The target is the MmcQ/YjbR family DNA-binding protein from Weissella minor.

Target sequence: MTSEKMAELILNHTGGYEKNNFPQTKGMDAMQVLRNQHSDKIFAIIFEQAQQLLINLKLTPEHVSELRQEVGIYPGYHMSKKHWITINYEEAALSEHEFLAMASESVQLTQK

Starting nanobody, numbered sequentially along the chain: EVQLVESGGGLVQAGGSLRLSCVASGIDDYLDFVAWYRQPPGNERDWVATIFGDTITYADSVKGRFTVSRDNAKNTLYLQMNSLEPEDTATYYCWDNEDNIWGQGTLVTVSS

Backbone model:
């Protein structure tokens, strides 16, 4: 799985669009920022650290709390910890269905 | 809904200093992904600085003169502007990149 393929997989399933407003900013230039097409809010950020593929997703606070101790799931990197998680894609070993369900939740939570 | 209100603008002589504030309301945690922009009279908005978690990046034109800081207890971002030049004259805006929210702006006028 590459970051480009992950973005394509998510957008084909959920809709939305990719726009990184800071492509020239160090530390952000390689991030893929996915936005809700209705609200223009961020619903996902795809990035790499130490050659690991990571994604930030927005979930309900209850869902975040339920996932807090799962392998490969961490508090949201540079996002609200109450509403966001970071998924290490390889480590979490989620099914595609589970992964896309979380991406869809993030889209739903960012519509307003 | 998140709302951003800038303040601290005014008239200052070249070489002077100003400190701008951006106060956020309607949030249940602190701002993680925000930016300062400025719009010179008759021109488009220009990027000034980005805050992404603990990482702060500046435009080349302000580097070394402007400093961003944050007070999470007050949900406030600051822009300390030193060694001001007439070319810094602009309306200054803060922007919540996550939720796509702009403040109303605060005018800074630097006289020669």
């Amino acid at each position: 799985m590459t970051s480009e393929k992950m973005a394509e997989l998510i957008l084909n399933h959920t809709g939305g669009y990719e726009k990184n407003n800071f492509p020239q900013t160090k530390g952000m230039d390689a991030m893929q920022v996915l936005r809700n097409q209705h609200s223009d809010k961020i619903f996902a950020i795809i990035f790499e650290q130490a050659q690991q593929l990571l994604i930030n997703l927005k979930l309900t606070p209850e869902h975040v709390s339920e996932l807090r101790q799962e392998v490969g799931i961490y508090p949201g990197y540079h996002m609200s910890k109450k509403h966001w998680i970071t998924i290490n894609y390889e480590e979490a070993a989620l099914s595609e269905h589970e992964f896309l369900a979380m991406a869809s939740e993030s889209v739903q939570l960012t519509q307003k | 809904e998140v709302q951003l209100v800038e303040s601290g603008g005014g008239l200052v002589q070249a070489g002077g200093s100003l400190r701008l504030s951006c106060v956020a309301s309607g949030i249940d945690d602190y701002l993680d992904f925000v930016a300062w922009y400025r719009q010179p009279p008759g021109n488009e908005r220009d990027w000034v600085a980005t805050i992404f978690g603990d990482t702060i990046t500046y435009a080349d034109s302000v580097k070394g003169r402007f400093t961003v800081s944050r007070d999470n207890a007050k949900n406030t971002l600051y822009l300390q502007m030193n060694s001001l030049e007439p070319e810094d004259t602009a309306t200054y805006y803060c922007w919540d990149n996550e939720d796509n929210i702009w403040g109303q702006g605060t005018l800074v006028t630097v006289s020669s």

All structures and effects here come from computational prediction and assessment of the binding interface, not from measurement.

N100S is a probable wash against the target. Binder Asn100, in CDR3, rests against the target's Asp40, and serine does the same. A small polar side chain appears sufficient for this contact. The starting design remains the parent.

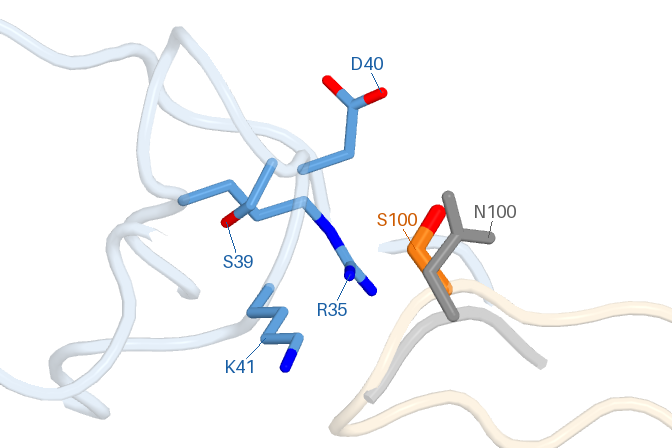
N100S near target Arg35, Ser39, Asp40 and Lys41, with the old side chain gray, the new one orange and target residues blue. In every panel, a dashed line is a polar contact in that particular model; the text follows the consensus of the predictions, so the two can differ.

F33W+D99N is predicted to bind better than the parent. In CDR1, Phe33 lies against the target's Phe22, Met28, Ile42 and Ile45. Tryptophan trades Ile42 for Met31 and keeps the rest, while binder Asp32 gains a hydrogen bond to target His78 and loses contact with Met79. CDR3 position 99 only grazes target Lys41 either way. A larger ring plausibly fills the hydrophobic patch better, although the mutations are not tested separately. This design becomes the parent.

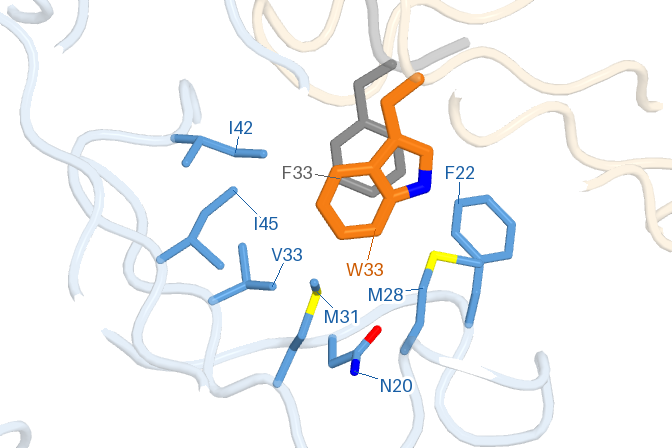
F33W among target Phe22, Met28, Met31, Val33, Ile42 and Ile45.

D28Q+N100D produces much weaker predicted binding. In the parent, Asp28 of CDR1 hydrogen-bonds to target His83 and lies against Lys82. The variant has no reliable pose, so its contacts cannot be read. Removing a negative charge near Lys82 and adding one beside target Asp40 could both be costly. Neither mutation is kept.

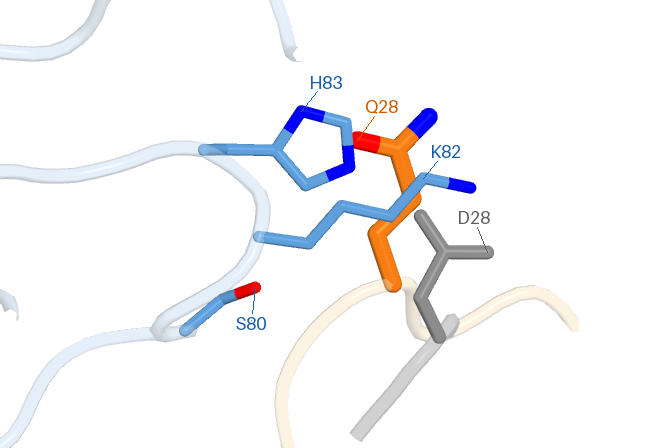
D28Q near target Ser80, Lys82 and His83, with the variant laid onto the parent's pose.

With F52V, binding to the target should weaken. The CDR2 phenylalanine spans the target's Met28, Met31 and His78, and valine no longer reaches Met31. Binder Trp33 also loses target Ile45, and framework Trp47 loses target Phe22. Methionines pack well against aromatic faces, and the ring may help seat its neighbors too. Phe52 stays.

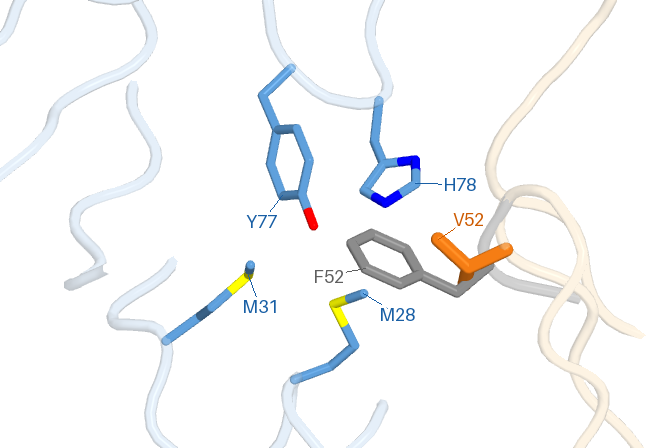
F52V beside target Met28, Met31, Tyr77 and His78.

The G53L+N99L variant probably binds far less strongly. Gly53 in CDR2 and Asn99 in CDR3 only skim the target's His78 and Lys41, respectively, and the leucines press against those residues. Meanwhile binder Asp32 loses both its hydrogen bond and its packing with His78, and Trp47 loses target Phe22. The added bulk seems to displace more useful contacts, and the parent is retained.

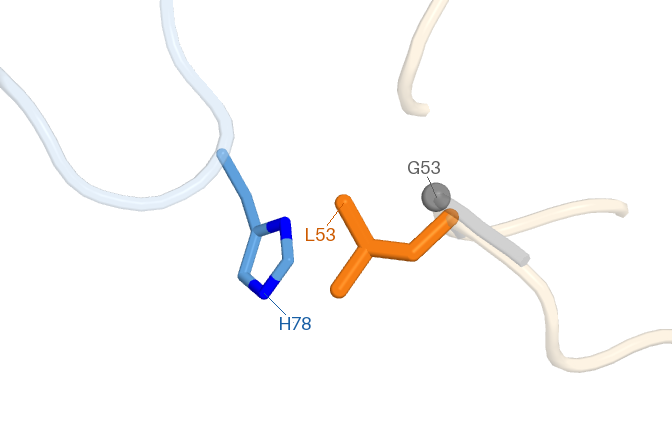
G53L next to target His78.

Compared with the parent, W95Q is computed to bind worse. Trp95 in CDR3 covers the target's Asn21 and Phe22, whereas glutamine hardly reaches Phe22. A flexible polar chain is probably a poor substitute for a broad ring beside an aromatic partner. Trp95 stays.

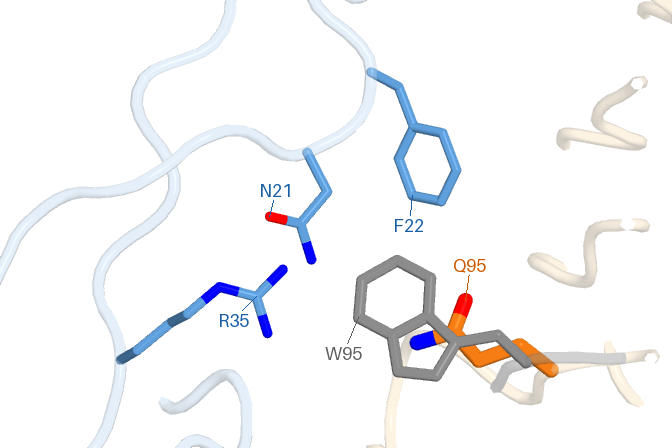
W95Q near target Asn21, Phe22 and Arg35.

G53F is a probable impairment. The new ring lies against target His78, but binder Asp32 loses its hydrogen bond and packing there, just as in the design carrying Leu53. With the mutation on its own, the inference is firmer: a bulky residue at 53 competes with position 32 for the histidine. Glycine is kept.

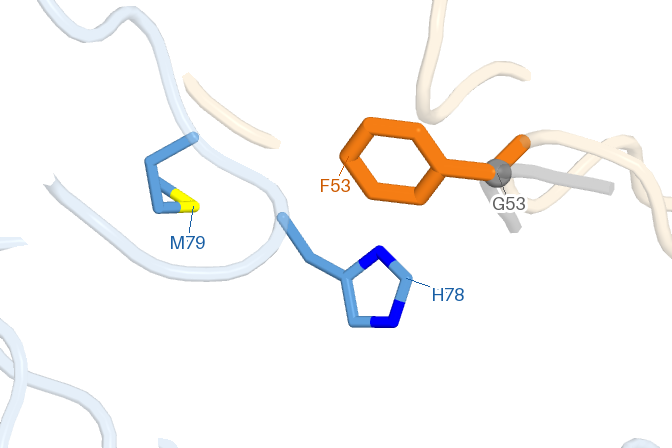
G53F beside target His78 and Met79.

For D28T, predicted binding is worse than the parent's. Threonine gives up the hydrogen bond to target His83, which it now only brushes, and the contact with Lys82. This single mutation suggests that the carboxylate matters, as expected beside a lysine and a histidine. Asp28 stays.

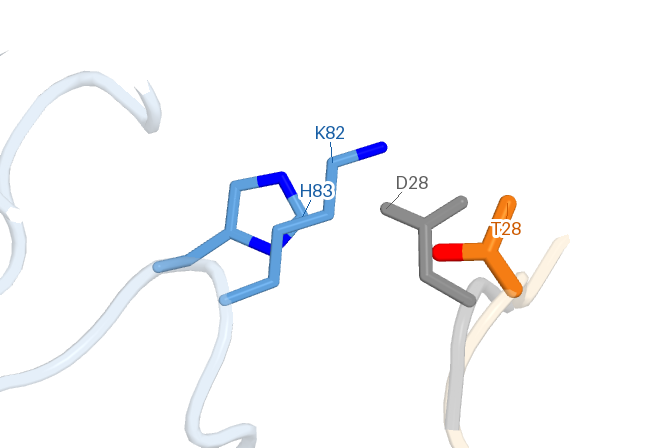
D28T near target Lys82 and His83.

A35M+N100E yields far weaker modelled binding, with no dependable pose. In the parent, Ala35 of CDR1 touches target Phe22 and Asn100 touches target Asp40. Methionine may crowd the phenylalanine, and glutamate may repel the aspartate. This echoes the design with Asp100, but each includes another mutation, so repulsion remains a hypothesis. The parent is unchanged.

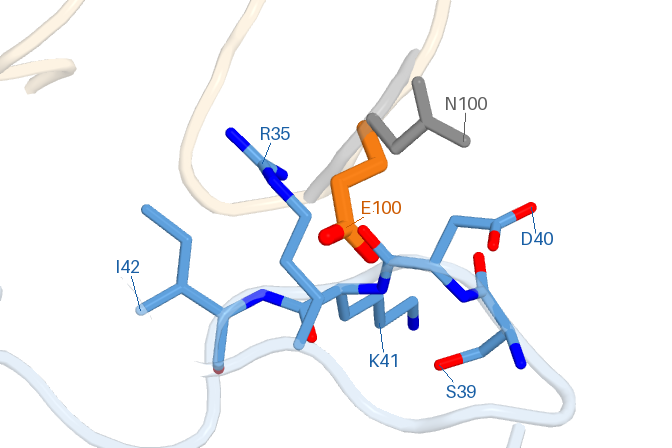
N100E near target Arg35, Ser39, Asp40, Lys41 and Ile42, with the variant laid onto the parent's pose.

When N97Q+N99D is applied, binding should weaken. Asn97 in CDR3 lies against target Phe22 and hydrogen-bonds to Arg35. The longer glutamine keeps Phe22 but bonds to Arg35 only through the backbone, and the restored Asp99 merely grazes target Lys41 and Lys58. Binder Asp32 loses its bond to target His78, and Trp47 shifts from target Phe22 to Pro23. Glutamine may be too long here, though the reversion could also contribute. Both are dropped.

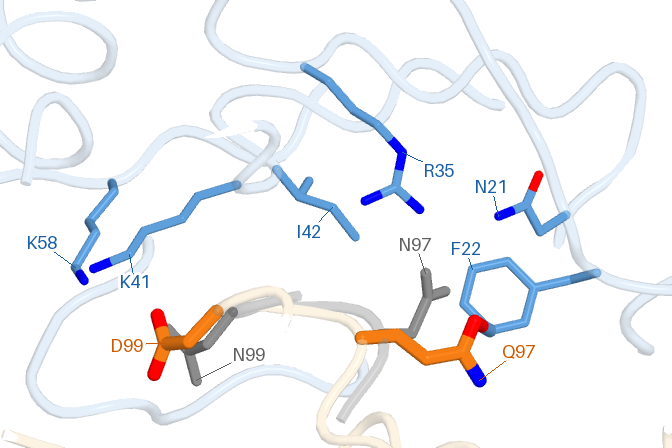
N97Q and N99D with target Asn21, Phe22, Arg35, Lys41, Ile42 and Lys58.

The W33F+N100G variant probably binds much less strongly, and no trustworthy pose emerges. It shrinks the ring that meets the target's Phe22, Met28, Met31 and Ile45, and removes the side chain facing Asp40. The starting design docks with Phe33, so a CDR3 loosened by glycine is a reasonable suspect, but the effects cannot be separated. The parent stands.

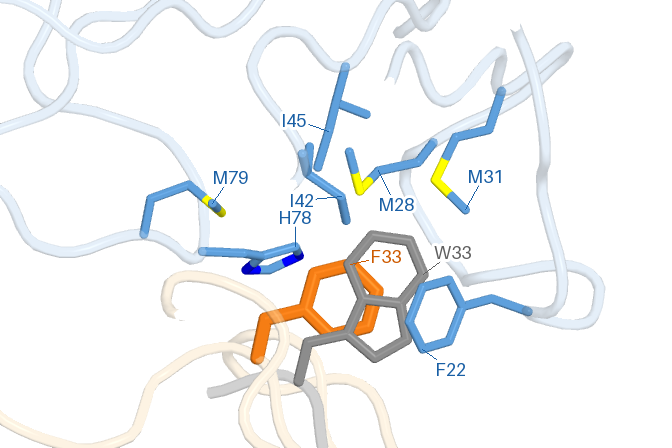
W33F among target Phe22, Met28, Met31, Ile42, Ile45, His78 and Met79.

Set against the parent, D32N+N97D is predicted to bind better. Asp97 forms a salt bridge with target Arg35, along with a backbone hydrogen bond to it and a new hydrogen bond to Asn21. Asn32 still touches target His78 but loses the hydrogen bond. Nearby, binder Trp33 exchanges target Phe22 for Met79, and Thr50 picks up Thr25. Pairing a short acid with the arginine is the likeliest explanation, although neither mutation is isolated. This design becomes the parent.

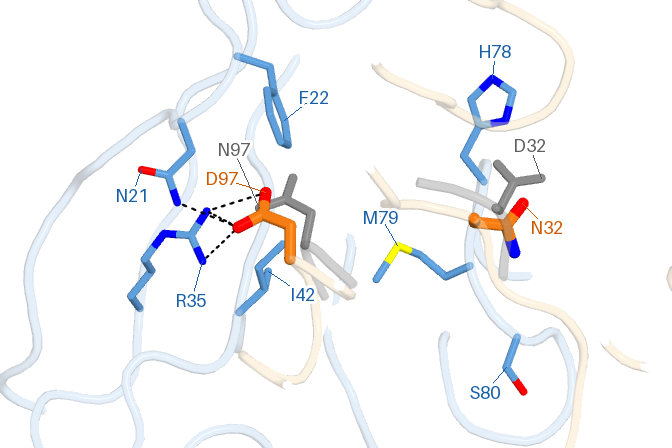
N97D and D32N with target Asn21, Phe22, Arg35, Ile42, His78, Met79 and Ser80.

T50Y is a probable improvement. In CDR2, Thr50 contacts the target's Phe22 and Thr25, while tyrosine bridges Phe22 and Met28, presumably covering their nonpolar surfaces better. The CDR1 contacts also adjust: Asp28 gains a hydrogen bond to target Ser80 and shifts its packing from His83 to Lys82, and Asn32 trades packing on His78 for a hydrogen bond to its backbone. Binder Asp97 loses target Phe22. Tyr50 is carried into the new parent.

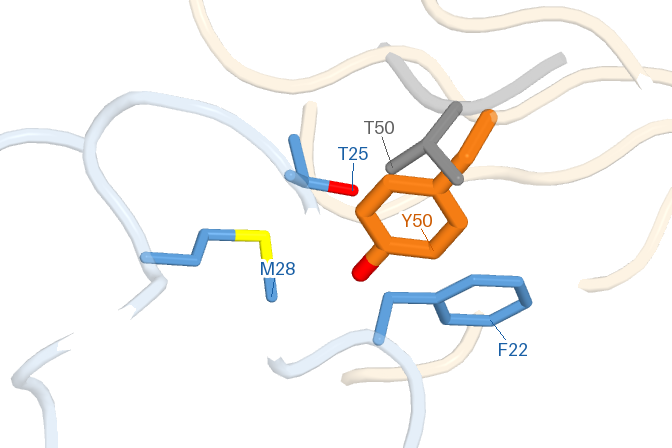
T50Y beside target Phe22, Thr25 and Met28.

D28R+W95M comes out worse in predicted binding. Arg28 loses the hydrogen bonds to the target's Ser80 and His83 and the contact with Lys82, and Met95 loses target Asn21. Neither holds the target steadily. Binder Asp29 picks up a bond to Ser80, but Asn32 loses its bond to the target's His78 backbone. Arginine beside a lysine is likely unfavorable, and both positions have already suffered from single substitutions. The parent is retained.

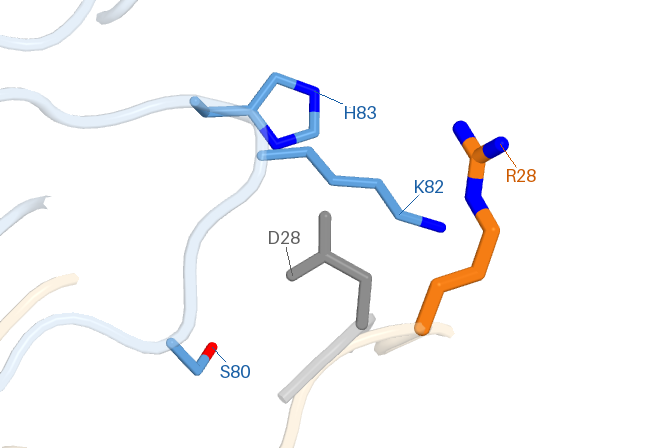
D28R near target Ser80, Lys82 and His83.

D28T+Y50N gives weaker predicted binding. Thr28 makes no lasting target contact, although binder Asp29 again bonds to target Ser80. Asn50 keeps target Phe22 and hydrogen-bonds to Thr25 but gives up Met28, and framework Tyr37 and Trp47 both lose Phe22. The new polar bonds apparently do not repay these losses. Since D28T is costly alone, the share due to Y50N is uncertain. Neither is kept.

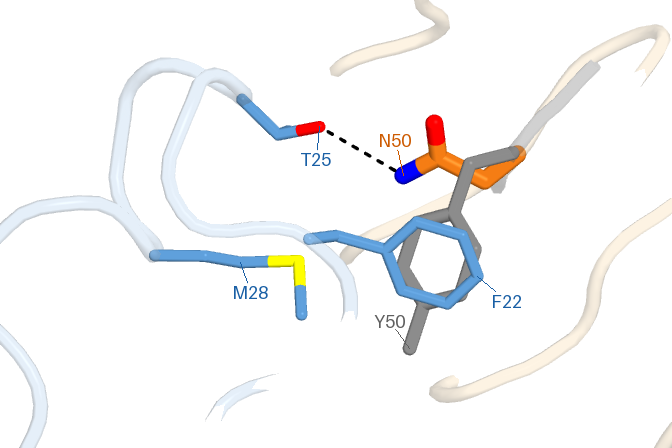
Y50N beside target Phe22, Thr25 and Met28.

With E98W, binding should weaken sharply. Glu98 in CDR3 lies against the target's Ile42 and Met79, hydrogen-bonds to Trp84, and pairs backbone to backbone with Ile42. Tryptophan preserves the backbone pairing and touches Met79 and Trp84, but loses the Trp84 hydrogen bond and the Ile42 packing. Binder Asp28 also loses target Ser80 and Lys82. Despite its hydrophobic surroundings, this site seems to need a slender side chain that can accept a hydrogen bond from the target's indole. Glu98 stays.

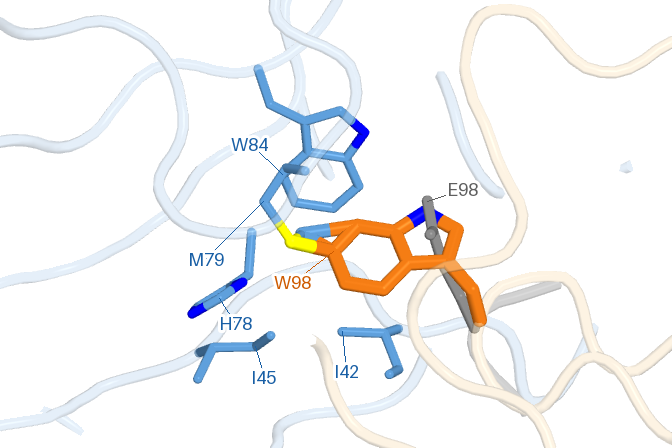
E98W among target Ile42, Ile45, His78, Met79 and Trp84.

The D28E+D29L variant probably binds far less strongly. In the parent, these CDR1 aspartates together engage the target's Ser80, Lys82 and His83, but neither replacement keeps a stable contact. Binder Asn32 also loses its bond to the target's His78 backbone, and Glu98 loses packing on Ile42. Keeping the charge at 28 is not enough in this pair: glutamate may be too long, or leucine may unsettle the loop. The parent stands.

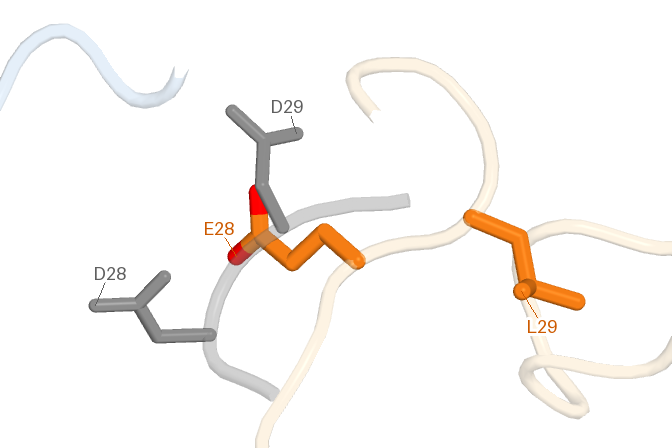
D28E and D29L, with the parent laid onto the new pose and no target residue close enough to draw.

The best design overall carries D32N+F33W+T50Y+N97D+D99N. It is predicted to bind far better than the starting nanobody, and its interface is modelled with confidence.

Final sequence: EVQLVESGGGLVQAGGSLRLSCVASGIDDYLNWVAWYRQPPGNERDWVAYIFGDTITYADSVKGRFTVSRDNAKNTLYLQMNSLEPEDTATYYCWDDENNIWGQGTLVTVSS

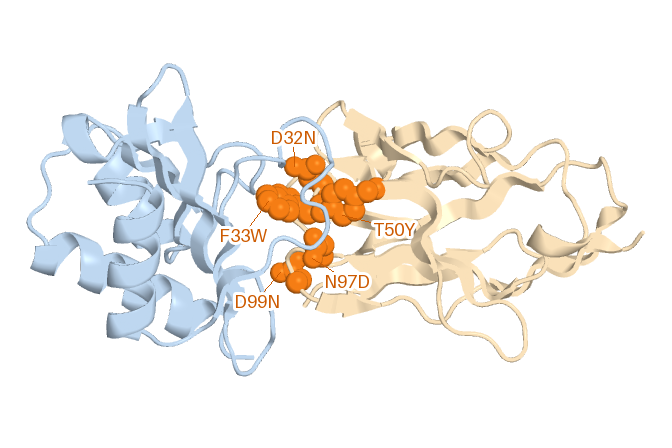
The final complex, with the target pale blue, the binder pale orange and the side chains that differ from the start as orange spheres.

The predictions favor an aromatic center with precise polar contacts around it. Binder Trp33, Tyr50 and Phe52 cover the hydrophobic surface around the target's Met28, with Trp33 reaching Met31, Val33, Ile42, Ile45 and Met79. Tyr50 joins framework Tyr37 and Trp47 around target Phe22, and Trp95 lies against Asn21. Large rings are preferred at 50, 52 and 95, and probably at 33.

Acids are favored where they have specific partners on the target: Asp28 for Ser80, Lys82 and His83, Asp97 for Arg35 and Asn21, and Glu98 for Trp84. Binder Asn32 bonds to the backbone of target His78, and position 100, facing target Asp40, accepts a small neutral polar residue, either asparagine or serine.

The predictions argue against bulk at binder position 53, tryptophan at 98, replacing Asp28, and shrinking the rings at 52 and 95. Acids or glycine at 100, methionine at 35, leucine at 29 or 99, and glutamine at 97 are also suspect, although each appears only alongside another mutation.